# Design review of a minibinder against a bacterial DUF985 domain-containing protein

The binder covered a surface of a bacterial DUF985 domain-containing protein built from strands, loops and some helical residues. A stretch rich in leucine and proline lay beside a cluster of aromatic rings, with charged side chains and the target's C-terminal tail nearby. The 80-residue starting design met this surface with two helices.

Target sequence: MDTKEDIIKKLGLLPLPGEGGYYRETYRSGATVDAKSVGIDAEGRRSVGTAIFYLVGPDEFSALHRLKTDELFHFYAGDPVEMLQISEDGTVKKVLLGPDVLSGHEPQVLVQAGVWQGTRLQGRGSWALLGTTMAPGFEFSDFELGARKALTARYPKLTADIERFTRSE

Starting binder sequence: SRARLERRKAKMREYYPQYKAVADTITDPAELARVRDEQKQWFRIFIKEYLENKIEDGETEGLEEDKAELLALLDELFAQ

Co-folded model of the target and the binder:
Amino acid sequence: MDTKEDIIKKLGLLPLPGEGGYYRETYRSGATVDAKSVGIDAEGRRSVGTAIFYLVGPDEFSALHRLKTDELFHFYAGDPVEMLQISEDGTVKKVLLGPDVLSGHEPQVLVQAGVWQGTRLQGRGSWALLGTTMAPGFEFSDFELGARKALTARYPKLTADIERFTRSE
Amino acid sequence: SRARLERRKAKMREYYPQYKAVADTITDPAELARVRDEQKQWFRIFIKEYLENKIEDGETEGLEEDKAELLALLDELFAQ
């Protein structure tokens, strides 16, 4: 009965240009830290933490991107989500986010700083509602959207995986 | 192709009203400025993706004109 559109409206979600899917930031700490003092190779200050809702349906996905800070994913509702992680050295980790802990789903998943990450619904799912928290919090200067040709040139053995989690248009 | 550019413009026009509606709820000037900058940054990423994809496809004729049109649209939308 619940549709992707109903959830977008109820939670006030916005489309994410480039990456894909829908989001809304729900928390941003007023406390800040200097990025270098907590080991981040970046200039400036960061909020101690941020949190968002993230929604994905069958006609979109979260394209491969990376961040300079850790991102923790939380599964809230809907259908299972495939996550692809590619470490700097090309090591691949594939995770299935979902609620069925006893069936091999992971309801909470860490993406470490610097790891390329992408998510999409598993199979013919209708929608998935996730949350993510970042500590330190999200800043645009830390965000890098992956380009398909650059990623496949760097990780040629992963071309099929990269193509499933990037856009050419 | 011209169709590719027009599709990207159409998506920007489709997304913007939802973003403006959120900004319109904000009364604190400092918070409004931060949110408007955040919104603009997402659209800049969207423009960059278009340009990079065209370069990757070898469709580089008219690329600077495409960029100028997309940036002009960005300015038009965010002037509202």
């Amino acid at each position: 009965m619940d549709t992707k559109e109903d959830i977008i409206k109820k939670l006030g979600l916005l489309p994410l240009p480039g990456e894909g899917g829908y989001y809304r930031e729900t928390y941003r700490s007023g406390a800040t830290v200097d990025a270098k003092s907590v080991g981040i190779d970046a200039e400036g200050r960061r909020s101690v933490g941020t949190a968002i809702f993230y929604l994905v349906g069958p006609d979109e996905f979260s394209a491969l991107h990376r961040l300079k800070t850790d991102e923790l994913f939380h599964f809230y509702a809907g259908d299972p989500v495939e996550m692809l992680q590619i470490s700097e050295d090309g090591t691949v980790k594939k995770v299935l986010l979902g609620p069925d802990v006893l069936s091999g789903h992971e309801p909470q998943v860490l993406v470490q700083a610097g790891v390329w990450q992408g998510t999409r619904l598993q199979g013919r799912g209708s929608w998935a509602l996730l949350g993510t928290t970042m500590a330190p919090g999200f800043e645009f200067s830390d965000f890098e959207l992956g380009a398909r040709k650059a990623l496949t040139a760097r990780y040629p053995k992963l071309t099929a995986d990269i193509e499933r989690f990037t856009r050419s248009e | 192709s011209r169709a590719r550019l027009e599709r990207r413009k159409a998506k920007m026009r489709e997304y913007y009203p939802q973003y403006k509606a959120v900004a319109d709820t904000i009364t604190d000037p400092a918070e409004l400025a931060r949110v408007r900058d955040e919104q603009k940054q997402w659209f800049r990423i969207f423009i960059k993706e278009y340009l990079e994809n065209k370069i990757e496809d070898g469709e580089t004729e008219g690329l600077e004109e495409d960029k100028a049109e997309l940036l002009a649209l960005l300015d038009e939308l965010f002037a509202q």

Every structure and binding outcome here was computed, and none was measured. Each step made one edit to the parent sequence, meaning the best binder up to that point.

## The aromatic cluster and the leucine–proline stretch

When glutamate 38 in helix 2 was changed to tryptophan, predicted binding stayed put. The glutamate had hydrogen-bonded to target Tyr23 and rested on Phe140, close to the like charge of Glu25. Tryptophan kept the bond and the packing, removed the charge and reached target Arg28 and Phe138. The broader contact brought no evident benefit, and the starting design remained the parent sequence.

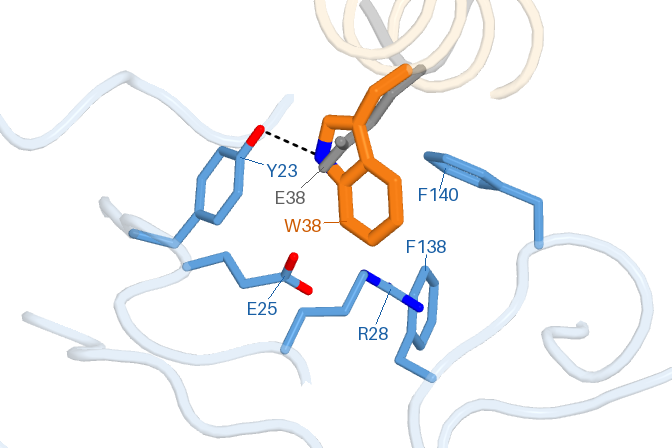
Glutamate 38 to tryptophan, with the old side chain gray, the new one orange and target Tyr23, Glu25, Arg28, Phe138 and Phe140 blue. Only one of the repeated predictions is pictured each time, with dashes for its possible hydrogen bonds; the description keeps to bonds found in a majority of the models.

The next step changed tyrosine 19 to leucine in helix 1, and predicted affinity was maintained. Leucine still touched target Pro15 but lost the hydrogen bond to its backbone and the packing on Leu14. Binder Arg34 also ceased to sit near target Arg28. The edit was not kept.

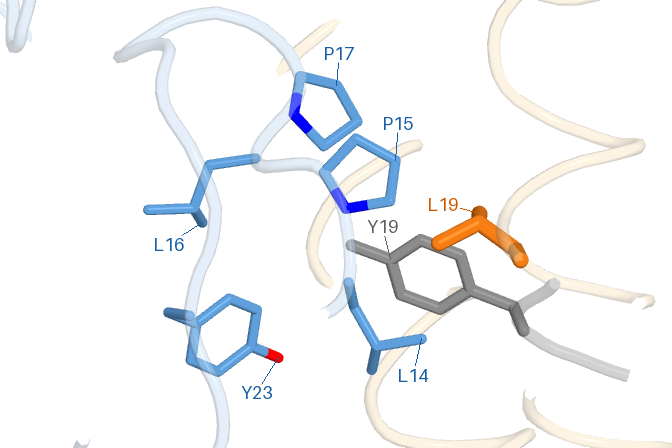
Tyrosine 19 to leucine, beside target Leu14, Pro15, Leu16, Pro17 and Tyr23.

With glutamate 49 to valine in helix 2, modelled binding held level. Both side chains lay against target Leu145, so a hydrophobic replacement found no new partner, and the parent sequence stood.

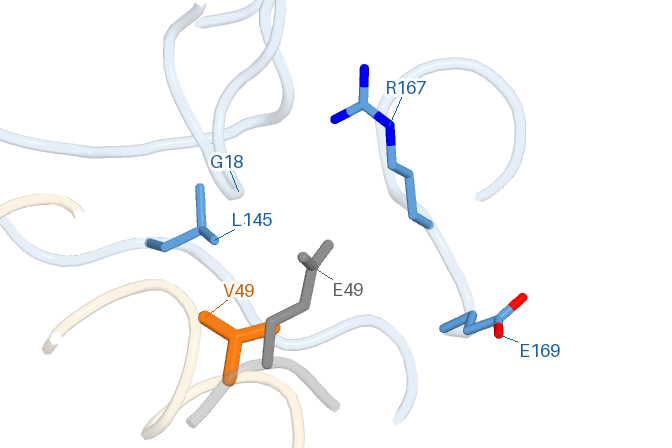
Glutamate 49 to valine, with target Gly18, Leu145, Arg167 and Glu169.

Glutamate 49 to glutamine appeared beneficial to predicted binding. Glutamine retained target Leu145, met Gly18 and hydrogen-bonded to the glycine's backbone. Since valine had also removed the charge without a gain, the likelier explanation was the amide, which can donate a hydrogen bond where neither valine nor a carboxylate can. Gln49 entered the parent sequence.

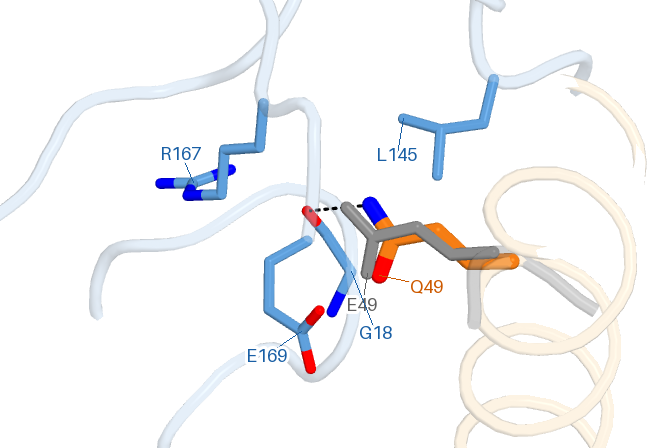
Glutamate 49 to glutamine, with target Gly18, Leu145, Arg167 and Glu169.

The glutamate 38 to glutamine mutant was expected to bind much as the parent sequence did. It stayed on target Phe140 and escaped the like charge of Glu25, but lost the hydrogen bond to Tyr23. Tryptophan had shed the charge with that bond intact and fared no better, so repulsion probably mattered little here. Glu38 was retained.

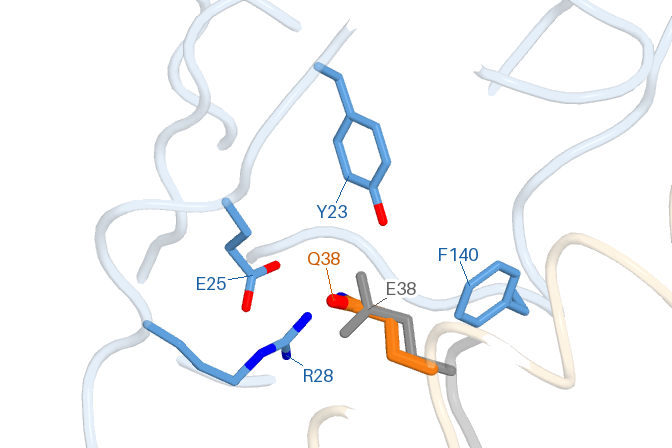
Glutamate 38 to glutamine, near target Tyr23, Glu25, Arg28 and Phe140.

## Along the face of helix 2

When glutamate 56 was changed to threonine, computed binding stayed put. Glu56 had leaned on target Lys149 and bonded to it through the binder's backbone, whereas the shorter threonine only grazed Ala147 and Lys149. That contact seemed dispensable, but the edit offered no gain and was dropped.

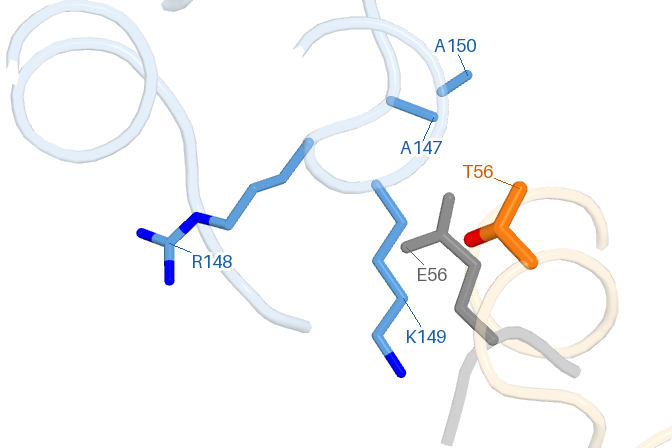
Glutamate 56 to threonine, beside target Ala147, Arg148, Lys149 and Ala150.

Glutamine 41 to phenylalanine left predicted affinity about the same. The ring added target Phe143 to the existing contact with Phe140, and its neighbours shifted. Binder Asp37 gained target Phe140, binder Ile45 traded Phe140 for Leu145, and binder Asn53 bonded to the backbone of target Arg167. Meanwhile binder Trp42 lost its packing against target Tyr23 and Phe140. Gains and losses may have cancelled, and the edit was set aside.

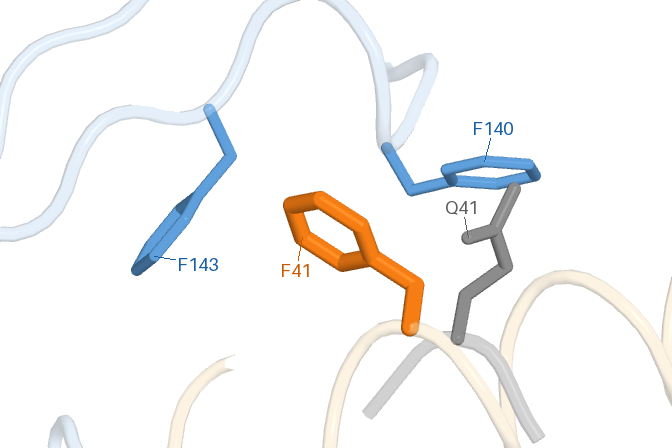
Glutamine 41 to phenylalanine, with target Phe140 and Phe143.

With asparagine 53 to methionine, modelled binding went up. Asparagine had touched Ser168 and Glu169 in the target's tail, hydrogen-bonding to the Ser168 backbone. Methionine gave up that bond but extended the packing to Arg167. A long, flexible side chain plausibly fitted the tail better and cost less to remove from water. Met53 was carried forward.

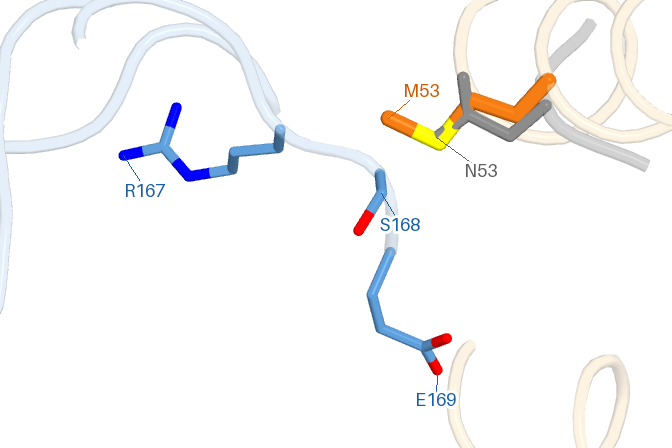
Asparagine 53 to methionine, alongside target Arg167, Ser168 and Glu169.

Arginine 34 to lysine appeared inconsequential for predicted binding. Lysine lost the salt bridge to target Glu25 while remaining near the positive Arg28, and binder Glu38 lost its hydrogen bond to target Tyr23. Neither polar link seemed essential, and the parent sequence was unchanged.

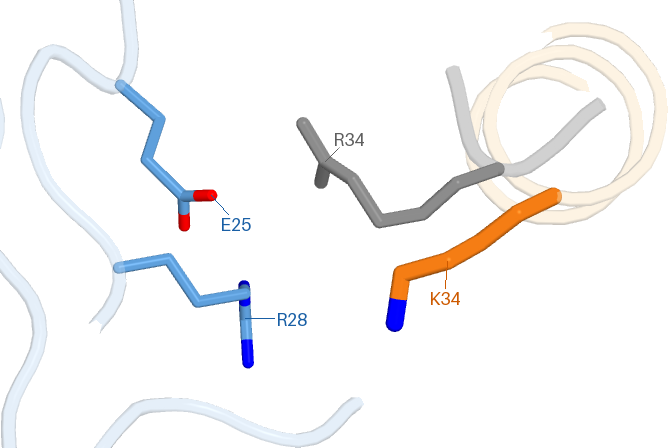
Arginine 34 to lysine, near target Glu25 and Arg28.

The glutamine 39 to methionine mutant was predicted to bind far more avidly than the parent sequence. Glutamine had made no lasting contact, whereas methionine settled against target Leu14, Pro15 and Pro17. Around it, binder Val22 reached target Gly12, binder Val35 reached Leu14, and binder Glu31 formed a salt bridge with Arg24. Binder Tyr19 lost target Leu14 and its bond to the Pro15 backbone, and binder Arg34 was no longer close to target Arg28. The large gain probably came from covering a nonpolar patch poorly suited to an amide, perhaps helped by the surrounding adjustments. Met39 joined the parent sequence.

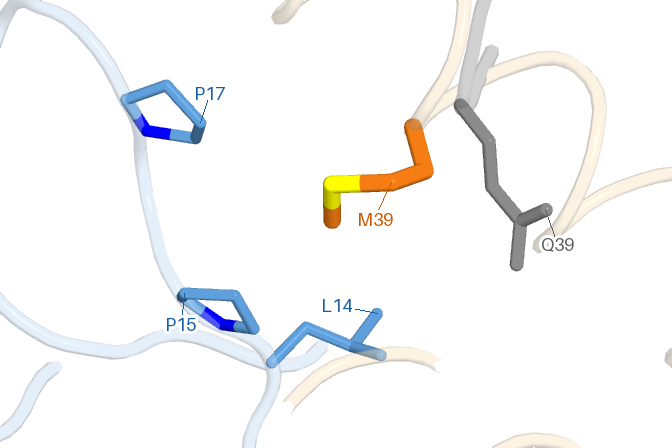
Glutamine 39 to methionine, with target Leu14, Pro15 and Pro17.

## The charged rim and nearby binder surface

When glutamate 31 in helix 2 was changed to serine, predicted binding held steady. The salt bridge to target Arg24 vanished with nothing in its place, suggesting that it had contributed little to the gain from Met39. Serine was not adopted.

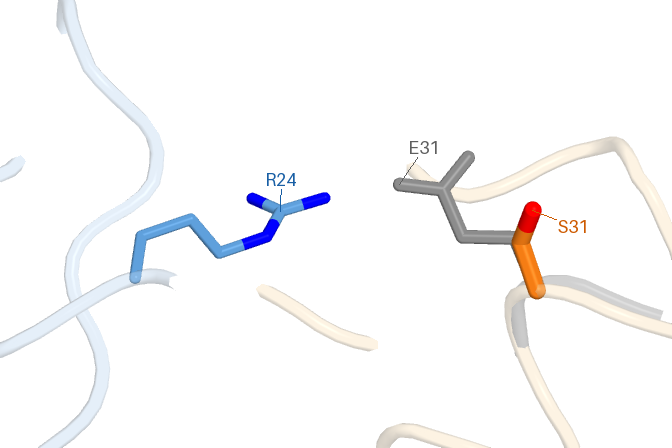
Glutamate 31 to serine, opposite target Arg24.

The following step changed isoleucine 55 to arginine in helix 2, and computed affinity was maintained. Neither side chain consistently reached the target, so the added charge had no partner there. The parent sequence kept Ile55.

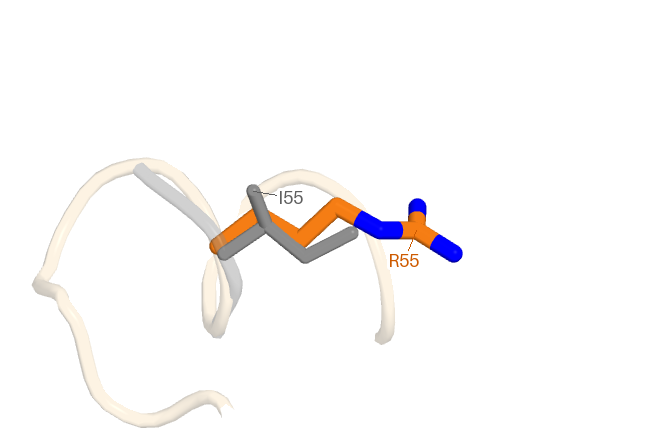
Isoleucine 55 to arginine, with no target residue near enough to draw.

With arginine 7 to methionine in helix 1, modelled binding stayed put. A salt bridge to Glu169, the target's terminal residue, dwindled to a glancing contact. Water competes well for such charges, which might explain the lack of a penalty. The edit was dropped.

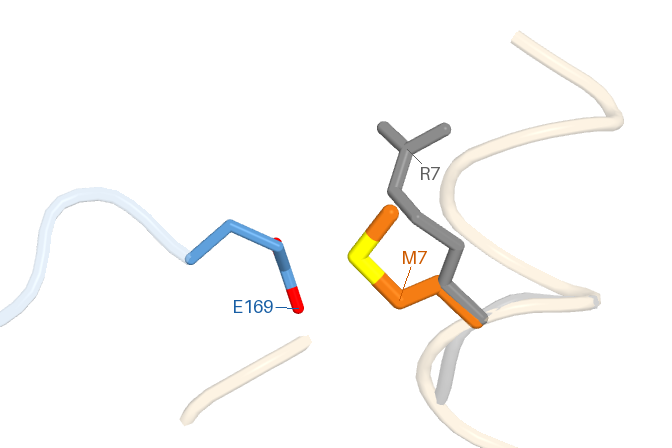
Arginine 7 to methionine, beside target Glu169.

Arginine 36 to glutamate in helix 2 appeared neutral for predicted binding. The position had no stable target contact with either charge. Binder Arg4 gained a salt bridge to target Glu169 elsewhere, without evident benefit, and Arg36 stayed.

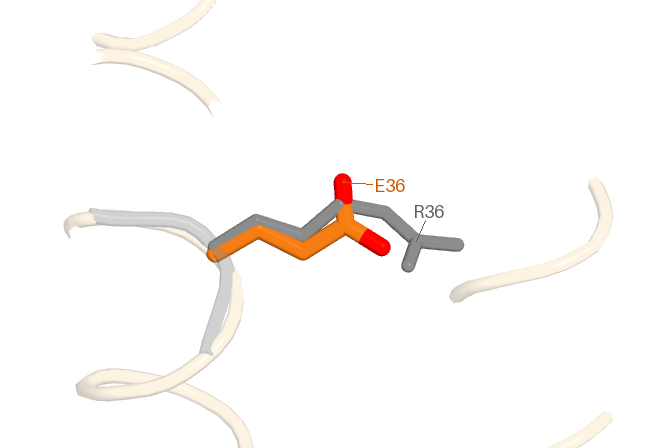
Arginine 36 to glutamate, with no target residue close enough to show.

The glutamate 56 to glutamine mutant was expected to bind about as well as the parent sequence. By now Glu56 lay against target Lys149 and bonded to the Ala150 backbone, while glutamine merely brushed those residues and Ala147. As with threonine, loosening this end of helix 2 had little apparent cost. The edit was not kept.

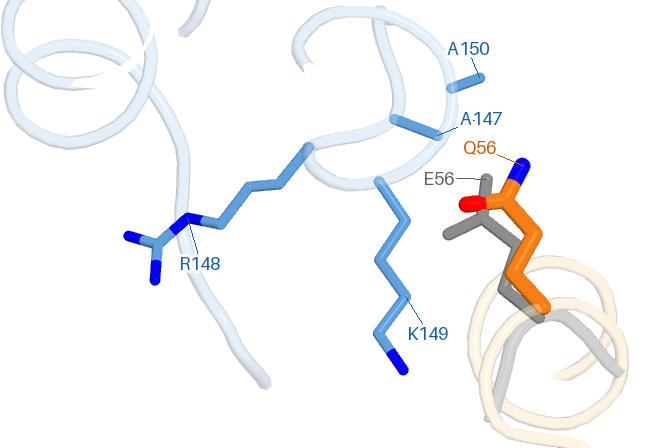
Glutamate 56 to glutamine, beside target Ala147, Arg148, Lys149 and Ala150.

When arginine 34 was changed to glycine, predicted binding remained level. Removing the side chain erased the salt bridge to target Glu25, supporting the inference from lysine that this pair was dispensable. Glycine, which generally destabilizes helices, was not carried forward.

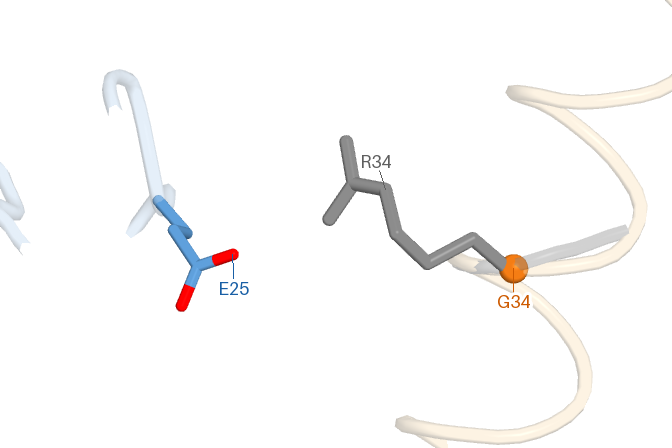
Arginine 34 to glycine, opposite target Glu25.

## Helix 1 beside the leucine–proline stretch

Tyrosine 19 to phenylalanine maintained predicted affinity. Both rings rested on target Pro15. The tyrosine's hydrogen bond had already disappeared when Met39 arrived, so its hydroxyl probably had little left to contribute. The parent sequence stood.

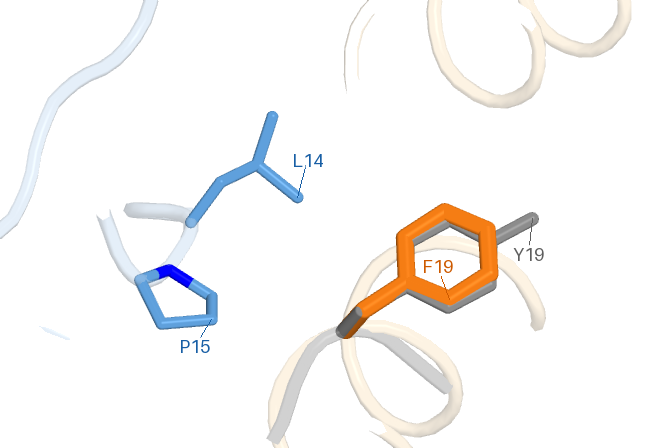
Tyrosine 19 to phenylalanine, with target Leu14 and Pro15.

With valine 22 to threonine, computed binding stayed put. Threonine kept target Gly12 and Leu14, touched Leu13 and hydrogen-bonded to its backbone, while binder Gln18 gained a bond to target Tyr22. These bonds may only have replaced ones to water, and the edit was set aside.

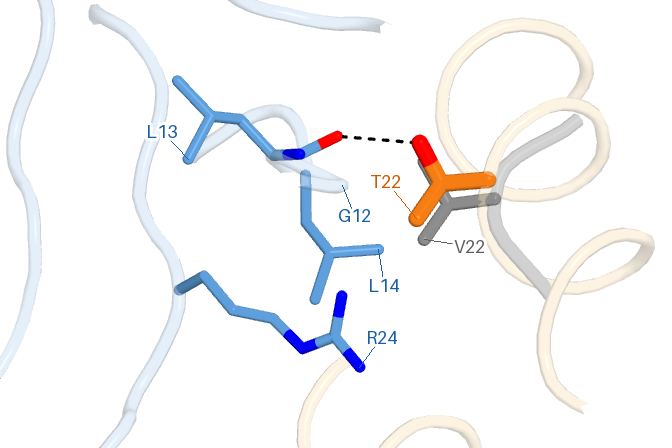
Valine 22 to threonine, near target Gly12, Leu13, Leu14 and Arg24.

## The whole interface

The best design combined glutamate 49 to glutamine, asparagine 53 to methionine and glutamine 39 to methionine. It was predicted to bind far better than the start, and its interface was modelled with confidence.

Final binder sequence: SRARLERRKAKMREYYPQYKAVADTITDPAELARVRDEMKQWFRIFIKQYLEMKIEDGETEGLEEDKAELLALLDELFAQ

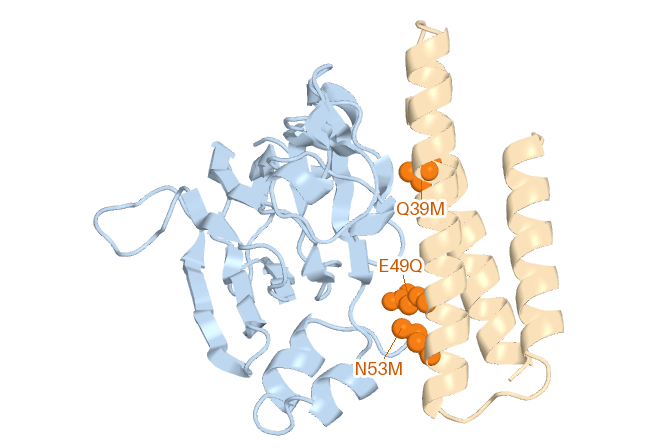
The final complex, with the target pale blue, the binder pale orange and side chains that differ from the start as orange spheres.

The predictions favored flexible, nonpolar side chains at two binder positions: above all Met39, over target Leu14, Pro15 and Pro17, and also Met53, against the tail. They preferred glutamine to glutamate or valine at position 49, beside target Leu145. The final model lacked both the Gln49 bond to target Gly18 and the Met53 contact with target Arg167, so those explanations remained tentative.

Binder Trp42 spanned target Leu16, Pro17 and the aromatic cluster, hydrogen-bonding to Tyr23. Binder Ile45 covered target Phe140 and Phe143, and binder Tyr15 and Phe46 both met Pro17. These hydrophobic and aromatic residues appeared to carry much of the interface, although no edit tested them.

No edit was clearly predicted to weaken binding, so the main thing to avoid was a return to the original polar residues at positions 39 and 53 or to the acid at 49. Larger rings at 38 and 41, extra hydrogen bonding at 22 and charge changes away from the target earned nothing, and the rim salt bridges tested were individually expendable. Overall, the predictions favored well-placed, uncharged side chains along the target-facing side of helix 2.